# Side-chain replacements in a nanobody against YbeY

The target was YbeY, an endoribonuclease from Enterobacterales.

Target sequence: MNQVILNLQVACDSLCGLPHKLTFIRWLKIILYSYHNRKTEITIRLVDENESCALNTQYRNKNYPTNILSFPFTPPTNIKTPLLGDLVICRQIVENEAHKQKKNLELHWAHIVTHGVLHLLGYNHLSNKETKNMNMMEQKIINKLGYHNTNYKKSK

Starting nanobody: QVQLVESGGGSVQAGGSLRLSCAASGSTFSILEFGWFRQAPGKEREGVAALRAFFGRTYYANSVKGRFTVSLDNAKNTVYLQMNSLKPEDTALYYCAAPNSNSGYHDDDDQYNYWGQGTQVTVSA

In silico complex, binder last:
């Protein structure tokens, strides 16, 4: 029985180089491990820069694209749903960040997804203490995913 | 400054149908999320349906699943609640609500900041 329901929406012009749905599901299962007794639903929408910018403008008043936007869901009373929330990820920003930071691209995707899911779970960056707690949880999860933080690696 | 106006309420016999409308106006560009709520006399307000408009997802209370359907007309910034197979226990004042899209993503039940004034639905046996 699958404990994670992923609704993957691909709104990018090109599908080339995107992680596969099964890859996202593997990441989500490990990220949500401490919540394993709950059926959990997440939407991930993959977008290009124009859509990311439009959403970032509408919801954050920032007129530029961003790597990820997180939309938590708190259902109205009496509505029971496994939906945790929705993530919108801009592929170009993720790919450009990995390149600039000389990070493995798959690792950076996993980090961005981990970051987004922690926001859906209520972690935030509002204080120094909260930031350190979230960063520590992110690193613990990345270690569980089996990625090694190493120097730049060519993706080609 | 979002204003929500419900309409379409009325009286109907059990088994009948009504369609409620919730028109959104003000200085918003689009609304990501809507909720439909109801309050029967002497009872607490309860959630009926939720719409995650951008992602095309709808969610329903168990008591209305299969009978009620939420839809959105983006051009009119209007959300609908189609209520079929109505029962006397559906009698209530029905509200639509929307969150402040600039609110944080934190643990607060006051996620819904904009509320309509309500429209009465009465279902007679």
């Amino acid at each position: 029985m699958n404990q994670v329901i992923l609704n993957l929406q691909v709104a990018c012009d090109s599908l080339c180089g995107l992680p596969h749905k099964l890859t996202f599901i593997r990441w989500l299962k490990i990220i949500l491990y401490s919540y394993h007794n709950r059926k959990t639903e997440i939407t991930i929408r993959l977008v290009d820069e124009n859509e990311s910018c439009a959403l970032n403008t509408q919801y954050r008043n920032k007129n530029y694209p961003t790597n990820i936007l997180s939309f938590p869901f708190t259902p109205p009373t009496n509505i029971k749903t496994p939906l945790l929330g929705d993530l919108v990820i801009c592929r170009q920003i993720v790919e450009n960040e990995a390149h600039k930071q000389k990070k493995n691209l798959e690792l950076h995707w996993a980090h961005i997804v981990t970051h987004g899911v922690l926001h859906l779970l209520g972690y935030n960056h509002l204080s120094n203490k909260e930031t350190k707690n979230m960063n520590m949880m992110e690193q613990k999860i990345i270690n569980k995913l089996g990625y090694h933080n190493t120097n730049y690696k060519k993706s080609k | 400054q979002v204003q929500l106006v419900e309409s379409g309420g009325g009286s109907v016999q059990a088994g009948g149908s009504l369609r409620l409308s919730c028109a959104a106006s003000g200085s918003t560009f689009s609304i990501l999320e809507f909720g439909w709520f109801r309050q029967a006399p002497g009872k607490e307000r309860e959630g009926v349906a939720a719409l995650r408009a951008f992602f095309g997802r709808t969610y329903y209370a168990n008591s209305v699943k299969g009978r009620f359907t939420v839809s959105l007309d983006n051009a009119k910034n209007t959300v609908y609640l189609q209520m079929n197979s109505l029962k006397p226990e559906d009698t209530a004042l029905y509200y639509c609500a929307a969150p402040n899209s600039n609110s944080g993503y934190h643990d607060d039940d006051d996620q819904y900041n904009y509320w309509g004034q309500g429209t009465q639905v009465t279902v007679s046996a």

Residues are numbered sequentially along each chain, not by an antibody scheme. All structures were computed, and each effect reflects how a modelled interface was rated, not a measurement.

In the starting design, CDR1 lay against the target's helical Gln58 and Tyr59. CDR2 covered strand residues, with binder Arg52 and Arg57 forming salt bridges to target Asp86 and Glu41. The framework met the target loop from Pro76 to Asn78, and CDR3 touched target Arg60, Pro72 and Pro76.

Replacements are all in the binder. Each variant was compared with the parent, the best design up to that point.

## Arg52Lys and Ser101Gly

Lysine in place of Arg52, with glycine in place of Ser101, was predicted to be deleterious. No reliable pose emerged. Arg52 had paired with target Asp86, packed against Phe73 and hydrogen-bonded to the Phe71 backbone, while Ser101 only grazed the target's helix. Lysine keeps the charge without the flat guanidinium group, and glycine loosens a loop, so either could have mattered.

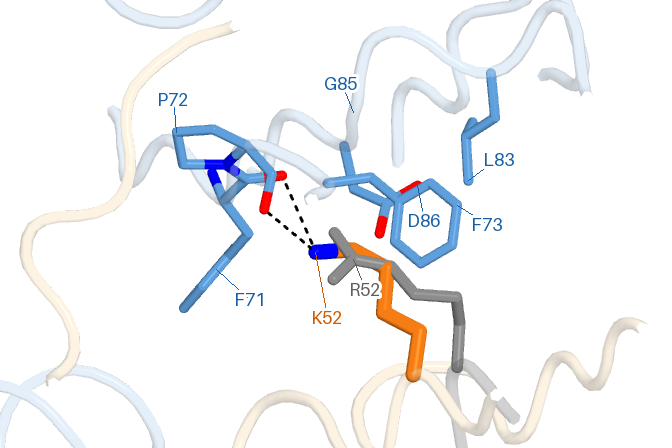
Arg52Lys near target Phe71, Phe73 and Asp86, with the old side chain gray, the new one orange and target residues blue. Dashes in these pictures mark polar contacts in a single prediction; only those that persist from model to model count as bonds in the text.

## Phe29Ser, Leu32Tyr and Ala50Arg

Serine, tyrosine and arginine in place of Phe29, Leu32 and Ala50, respectively, were predicted to be deleterious. The binder could not be placed confidently. Phe29 had brushed target Gln58, Leu32 had rested on target Tyr59, and Ala50 on Phe73 and Pro76. Arginine may have crowded that last, nonpolar site, though it was not tested alone.

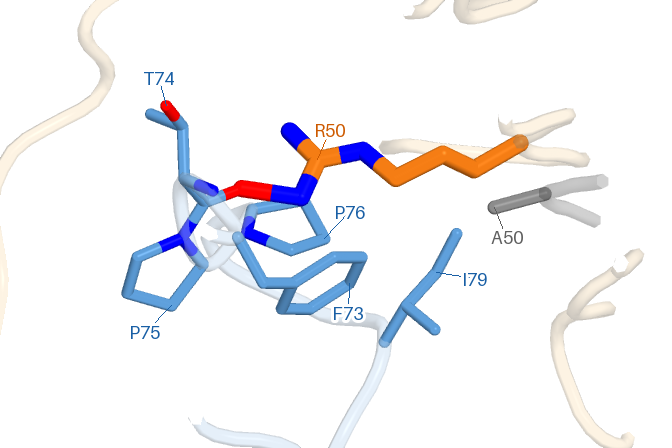
Ala50Arg beside target Phe73 and Pro76.

## Arg52Val and Arg57His

A deleterious effect was predicted for valine in place of Arg52 with histidine in place of Arg57. The pose became uncertain. Valine cannot form a salt bridge and histidine is mostly uncharged, so the pair plausibly left target Asp86 and Glu41 without partners.

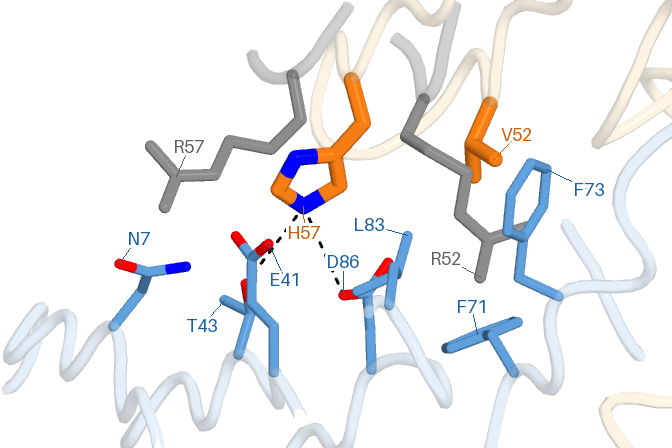
Arg52Val and Arg57His near target Glu41, Phe73 and Asp86.

## Ile31Arg, Ser101Pro and Tyr112Leu

Arginine in place of Ile31, proline in place of Ser101 and leucine in place of Tyr112 were together predicted to be deleterious. No dependable pose was found. Of the old residues, only Tyr112 had packed firmly, against target Pro76. Losing that ring or constraining CDR3 with proline might have contributed.

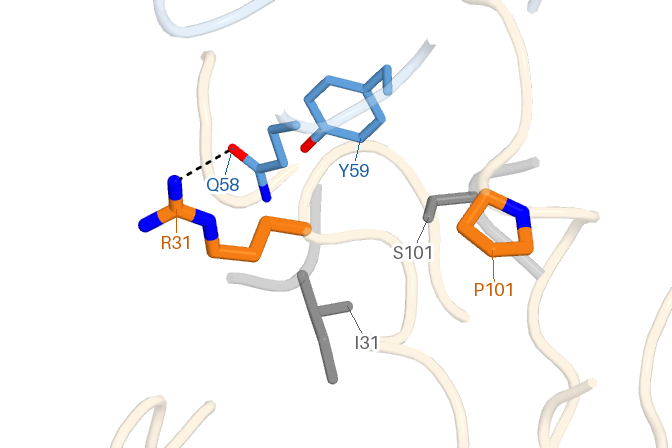
Ile31Arg and Ser101Pro with target Gln58 and Tyr59.

## Ser101Leu and His106Trp

With leucine in place of Ser101 and tryptophan in place of His106, the prediction was deleterious. The complex had no settled pose. Neither old residue had engaged the target much, so the contacts offered no explanation.

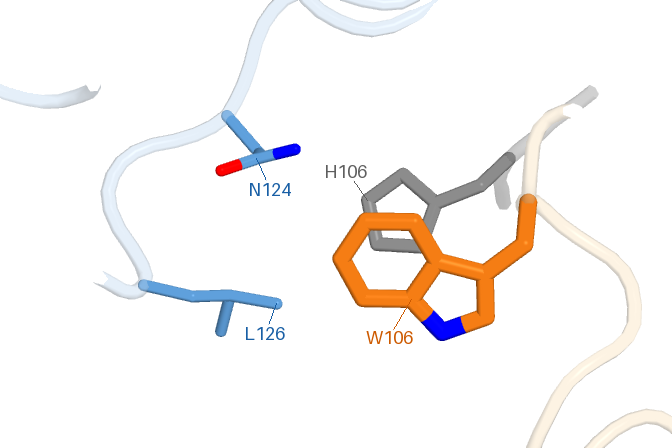
His106Trp near target Asn124 and Leu126.

## Leu32Ile

Isoleucine in place of Leu32 was predicted to be beneficial, and this variant became the parent. Leucine had packed against target Tyr59, whereas isoleucine also reached Phe71. Nearby, binder Ser30 gained a backbone-to-backbone hydrogen bond with target Gln58, although binder Phe55 lost some packing. Branching closer to the backbone may have seated CDR1 better against the aromatic pair.

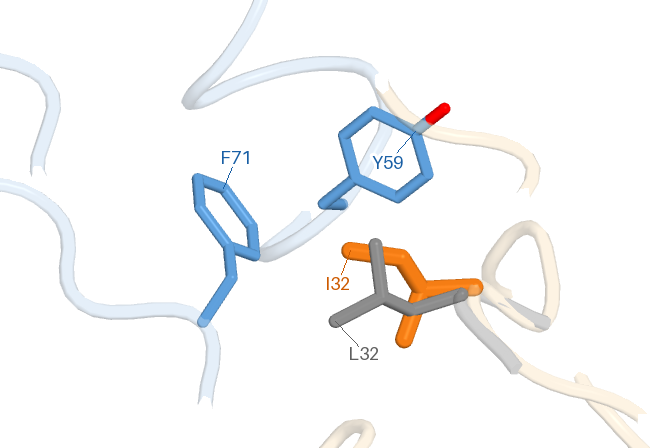
Leu32Ile beside target Tyr59 and Phe71, with the old binder superimposed on the new pose.

## Phe29Leu and Glu33Gln

Leucine in place of Phe29, combined with glutamine in place of Glu33, was predicted to be beneficial. Both were carried forward. Position 29 shifted its packing from target Arg60 to Tyr59 and kept Asn61. Glutamine, like glutamate, lay against target Phe73 and Thr74 and hydrogen-bonded to the Thr74 backbone. An uncharged amide may be easier to bury there, but the replacements were not separated.

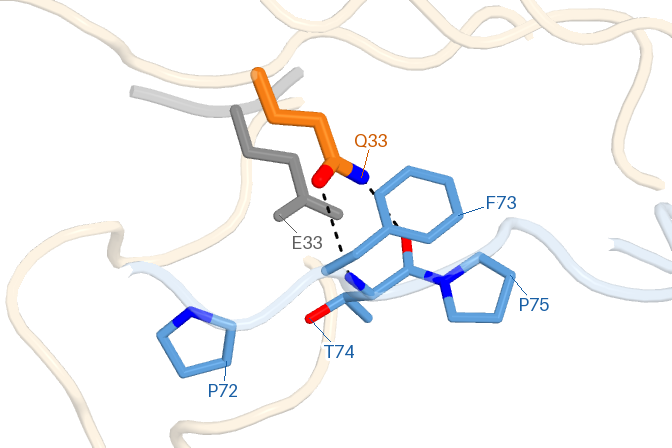
Glu33Gln beside target Phe73 and Thr74.

## Ser30Ala, Ala53Tyr and Tyr112Gln

The combination of alanine in place of Ser30, tyrosine in place of Ala53 and glutamine in place of Tyr112 was predicted to be deleterious. Position 30 lost its hydrogen bonds to target Gln58, and position 112 let go of Thr74 and Pro76. The new tyrosine only skimmed target Tyr59, apparently too little to compensate.

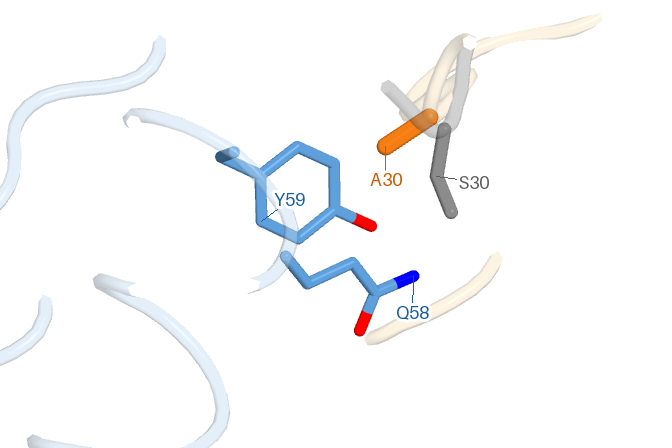
Ser30Ala beside target Gln58 and Tyr59.

## Phe54Leu, Arg57Lys and Asp109Pro

A beneficial effect was predicted for leucine in place of Phe54, lysine in place of Arg57 and proline in place of Asp109. This variant became the parent.

Leucine kept the packing against target Leu55, Phe71 and Asp86 but gave up Tyr59. Lysine retained the Glu41 salt bridge and Thr43 hydrogen bond, losing the bridge to Asp86. Where aspartate had made no lasting contact, proline packed against target Pro72 and Gly122 and formed a backbone hydrogen bond to Thr74. Binder Ser103 also gained a hydrogen bond to target Arg60. Closer CDR3 contact may have helped, but no single replacement could be credited.

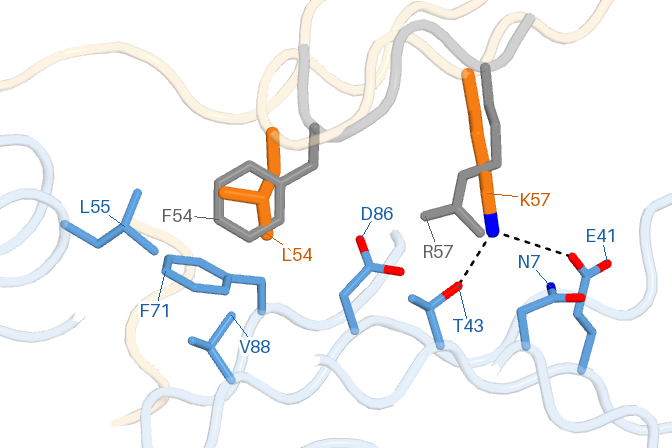
Phe54Leu and Arg57Lys near target Glu41, Leu55, Phe71 and Asp86.

## Tyr59Gln, Asp110Asn and Tyr112Leu

Glutamine in place of the binder's Tyr59, asparagine in place of Asp110 and leucine in place of Tyr112 were predicted to be deleterious. Glutamine stayed on target Phe73 but traded packing against Thr81 and Leu83 for a hydrogen bond to Thr81. Position 110 remained peripheral. Leucine lost the tyrosine's hydrogen bond to the target Thr74 backbone and its packing on Thr74 and Pro76.

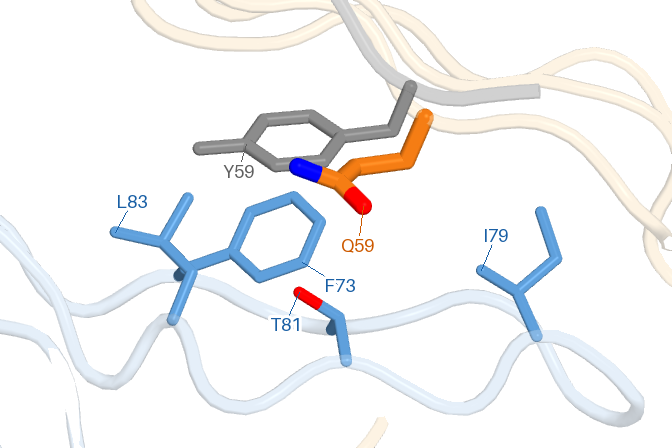
Binder Tyr59Gln near target Phe73, Thr81 and Leu83.

## Leu29His, Phe55Gln and Pro109Tyr

The predicted effect was neutral for histidine in place of Leu29, glutamine in place of Phe55 and tyrosine in place of Pro109, so the parent was kept. Histidine held target Tyr59 but not Arg60 or Asn61. Glutamine exchanged packing on target Thr43, Arg45 and Asp86 for a hydrogen bond to Gln9, and tyrosine made no steady contact. Such tolerance of lost contacts was hard to explain, and suggested that Pro109 was not essential.

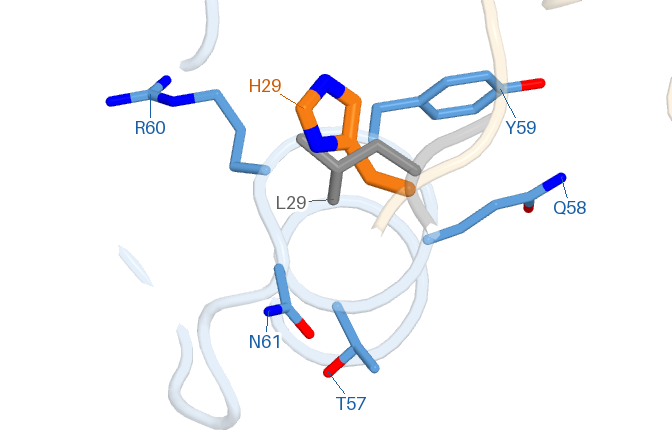
Leu29His near target Tyr59, Arg60 and Asn61.

## Arg52Leu and Asp110Asn

Leucine in place of Arg52, with asparagine in place of Asp110, was predicted to be neutral and was not adopted. Leucine kept only the packing on target Phe73, and asparagine made glancing contacts. Binder Lys57 switched from target Glu41 to Asp86, perhaps covering for the missing arginine.

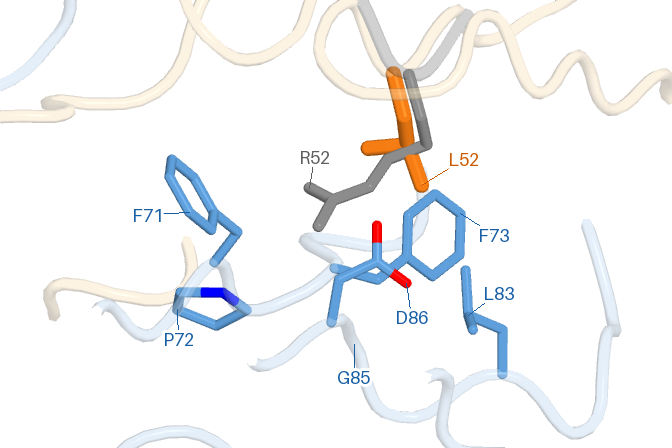
Arg52Leu near target Phe71, Phe73 and Asp86.

## Lys57Arg, Gly104Arg and His106Trp

Arginine in place of both Lys57 and Gly104, with tryptophan in place of His106, was predicted to be strongly deleterious. No trustworthy pose remained. Lys57 had bridged to target Glu41, and the Gly104 backbone had hydrogen-bonded to target His119, an approach that added bulk could obstruct. Trp106 had also appeared in an earlier variant without a pose.

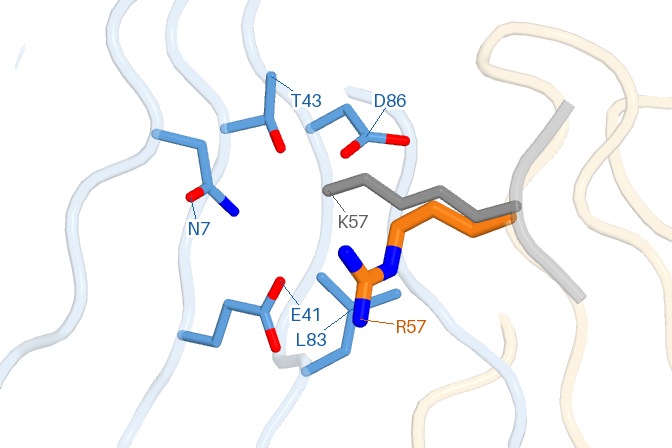
Lys57Arg near target Glu41, Thr43 and Asp86, with the variant superimposed on the parent's pose.

## Lys57Arg

On its own, arginine in place of Lys57 was predicted to be neutral, and lysine stayed. Arginine kept the hydrogen bond to target Thr43, packed against Leu83 and bridged to Asp86 instead of Glu41. The preceding loss therefore probably arose from the CDR3 replacements.

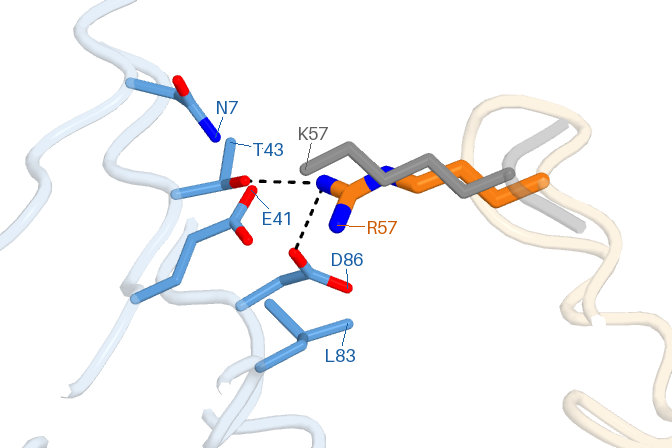
Lys57Arg with target Glu41, Thr43, Leu83 and Asp86.

## Tyr59Gln and Asp110Asn

Glutamine in place of the binder's Tyr59 and asparagine in place of Asp110 gave a neutral prediction, leaving the parent unchanged. Glutamine lost target Leu83 but packed against Phe73 and Thr81 and hydrogen-bonded to the latter. Asparagine made no steady contact. Since this pair had been deleterious alongside Leu112, the comparison implicated the leucine, at least in that combination.

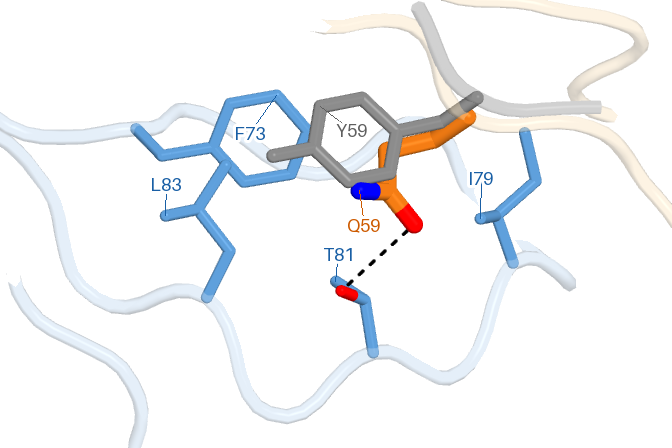
Binder Tyr59Gln beside target Phe73, Thr81 and Leu83.

## Tyr112Thr

Threonine in place of Tyr112 was predicted to be neutral and was not retained. The contacts with target Thr74 and Pro76 disappeared, while binder Ala50 regained Phe73. The ring thus seemed dispensable here, and lost contacts alone did not explain the cost of leucine.

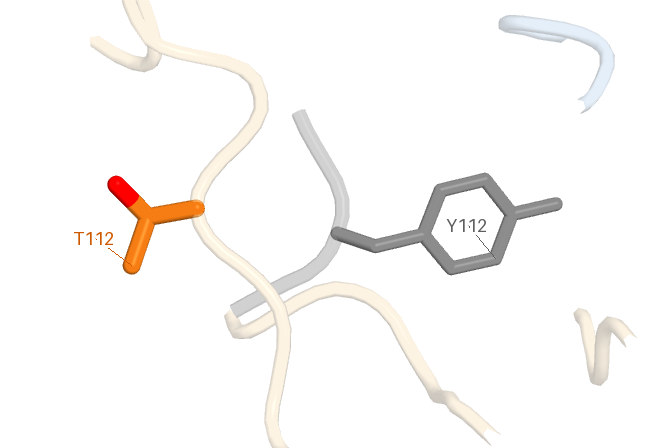
Tyr112Thr, with the old binder superimposed on the new pose and no target residue close enough to draw.

## The final design and what the target asks of a binder

The best design carried Leu29, Ile32, Gln33, Leu54, Lys57 and Pro109. Its interface was modelled confidently and was predicted to be far better than the starting one.

Final sequence: QVQLVESGGGSVQAGGSLRLSCAASGSTLSIIQFGWFRQAPGKEREGVAALRALFGKTYYANSVKGRFTVSLDNAKNTVYLQMNSLKPEDTALYYCAAPNSNSGYHDDPDQYNYWGQGTQVTVSA

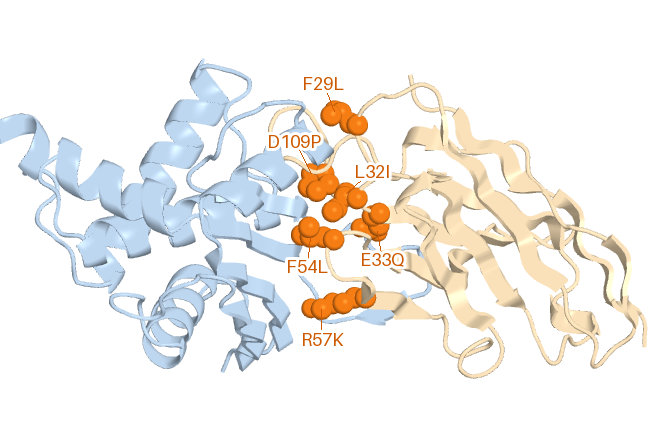
The final complex, with the target pale blue, the binder pale orange and side chains that differ from the start as orange spheres.

The predictions favored hydrophobic packing around target Tyr59 and Phe71, most clearly from isoleucine at binder position 32. Leucines at 29 and 54, glutamine at 33 and proline at 109 arrived in beneficial combinations. Binder Ser30 supplied hydrogen bonds to target Gln58, and the framework held the target loop from Pro76 to Asn78.

They also favored a positive CDR2 side chain facing target Glu41 or Asp86. Lysine and arginine both served at binder position 57, and Arg52 could give way to leucine with Lys57 present. Binder positions 55, 59, 109 and 110 tolerated some variation, as did 112 with threonine.

The combinations to avoid were those that removed both CDR2 positive charges, stripped Ser30 and Tyr112 together, altered Ser101, or added bulk at binder positions 50, 104 or 106. Each involved several replacements, so the warnings about individual positions remained tentative.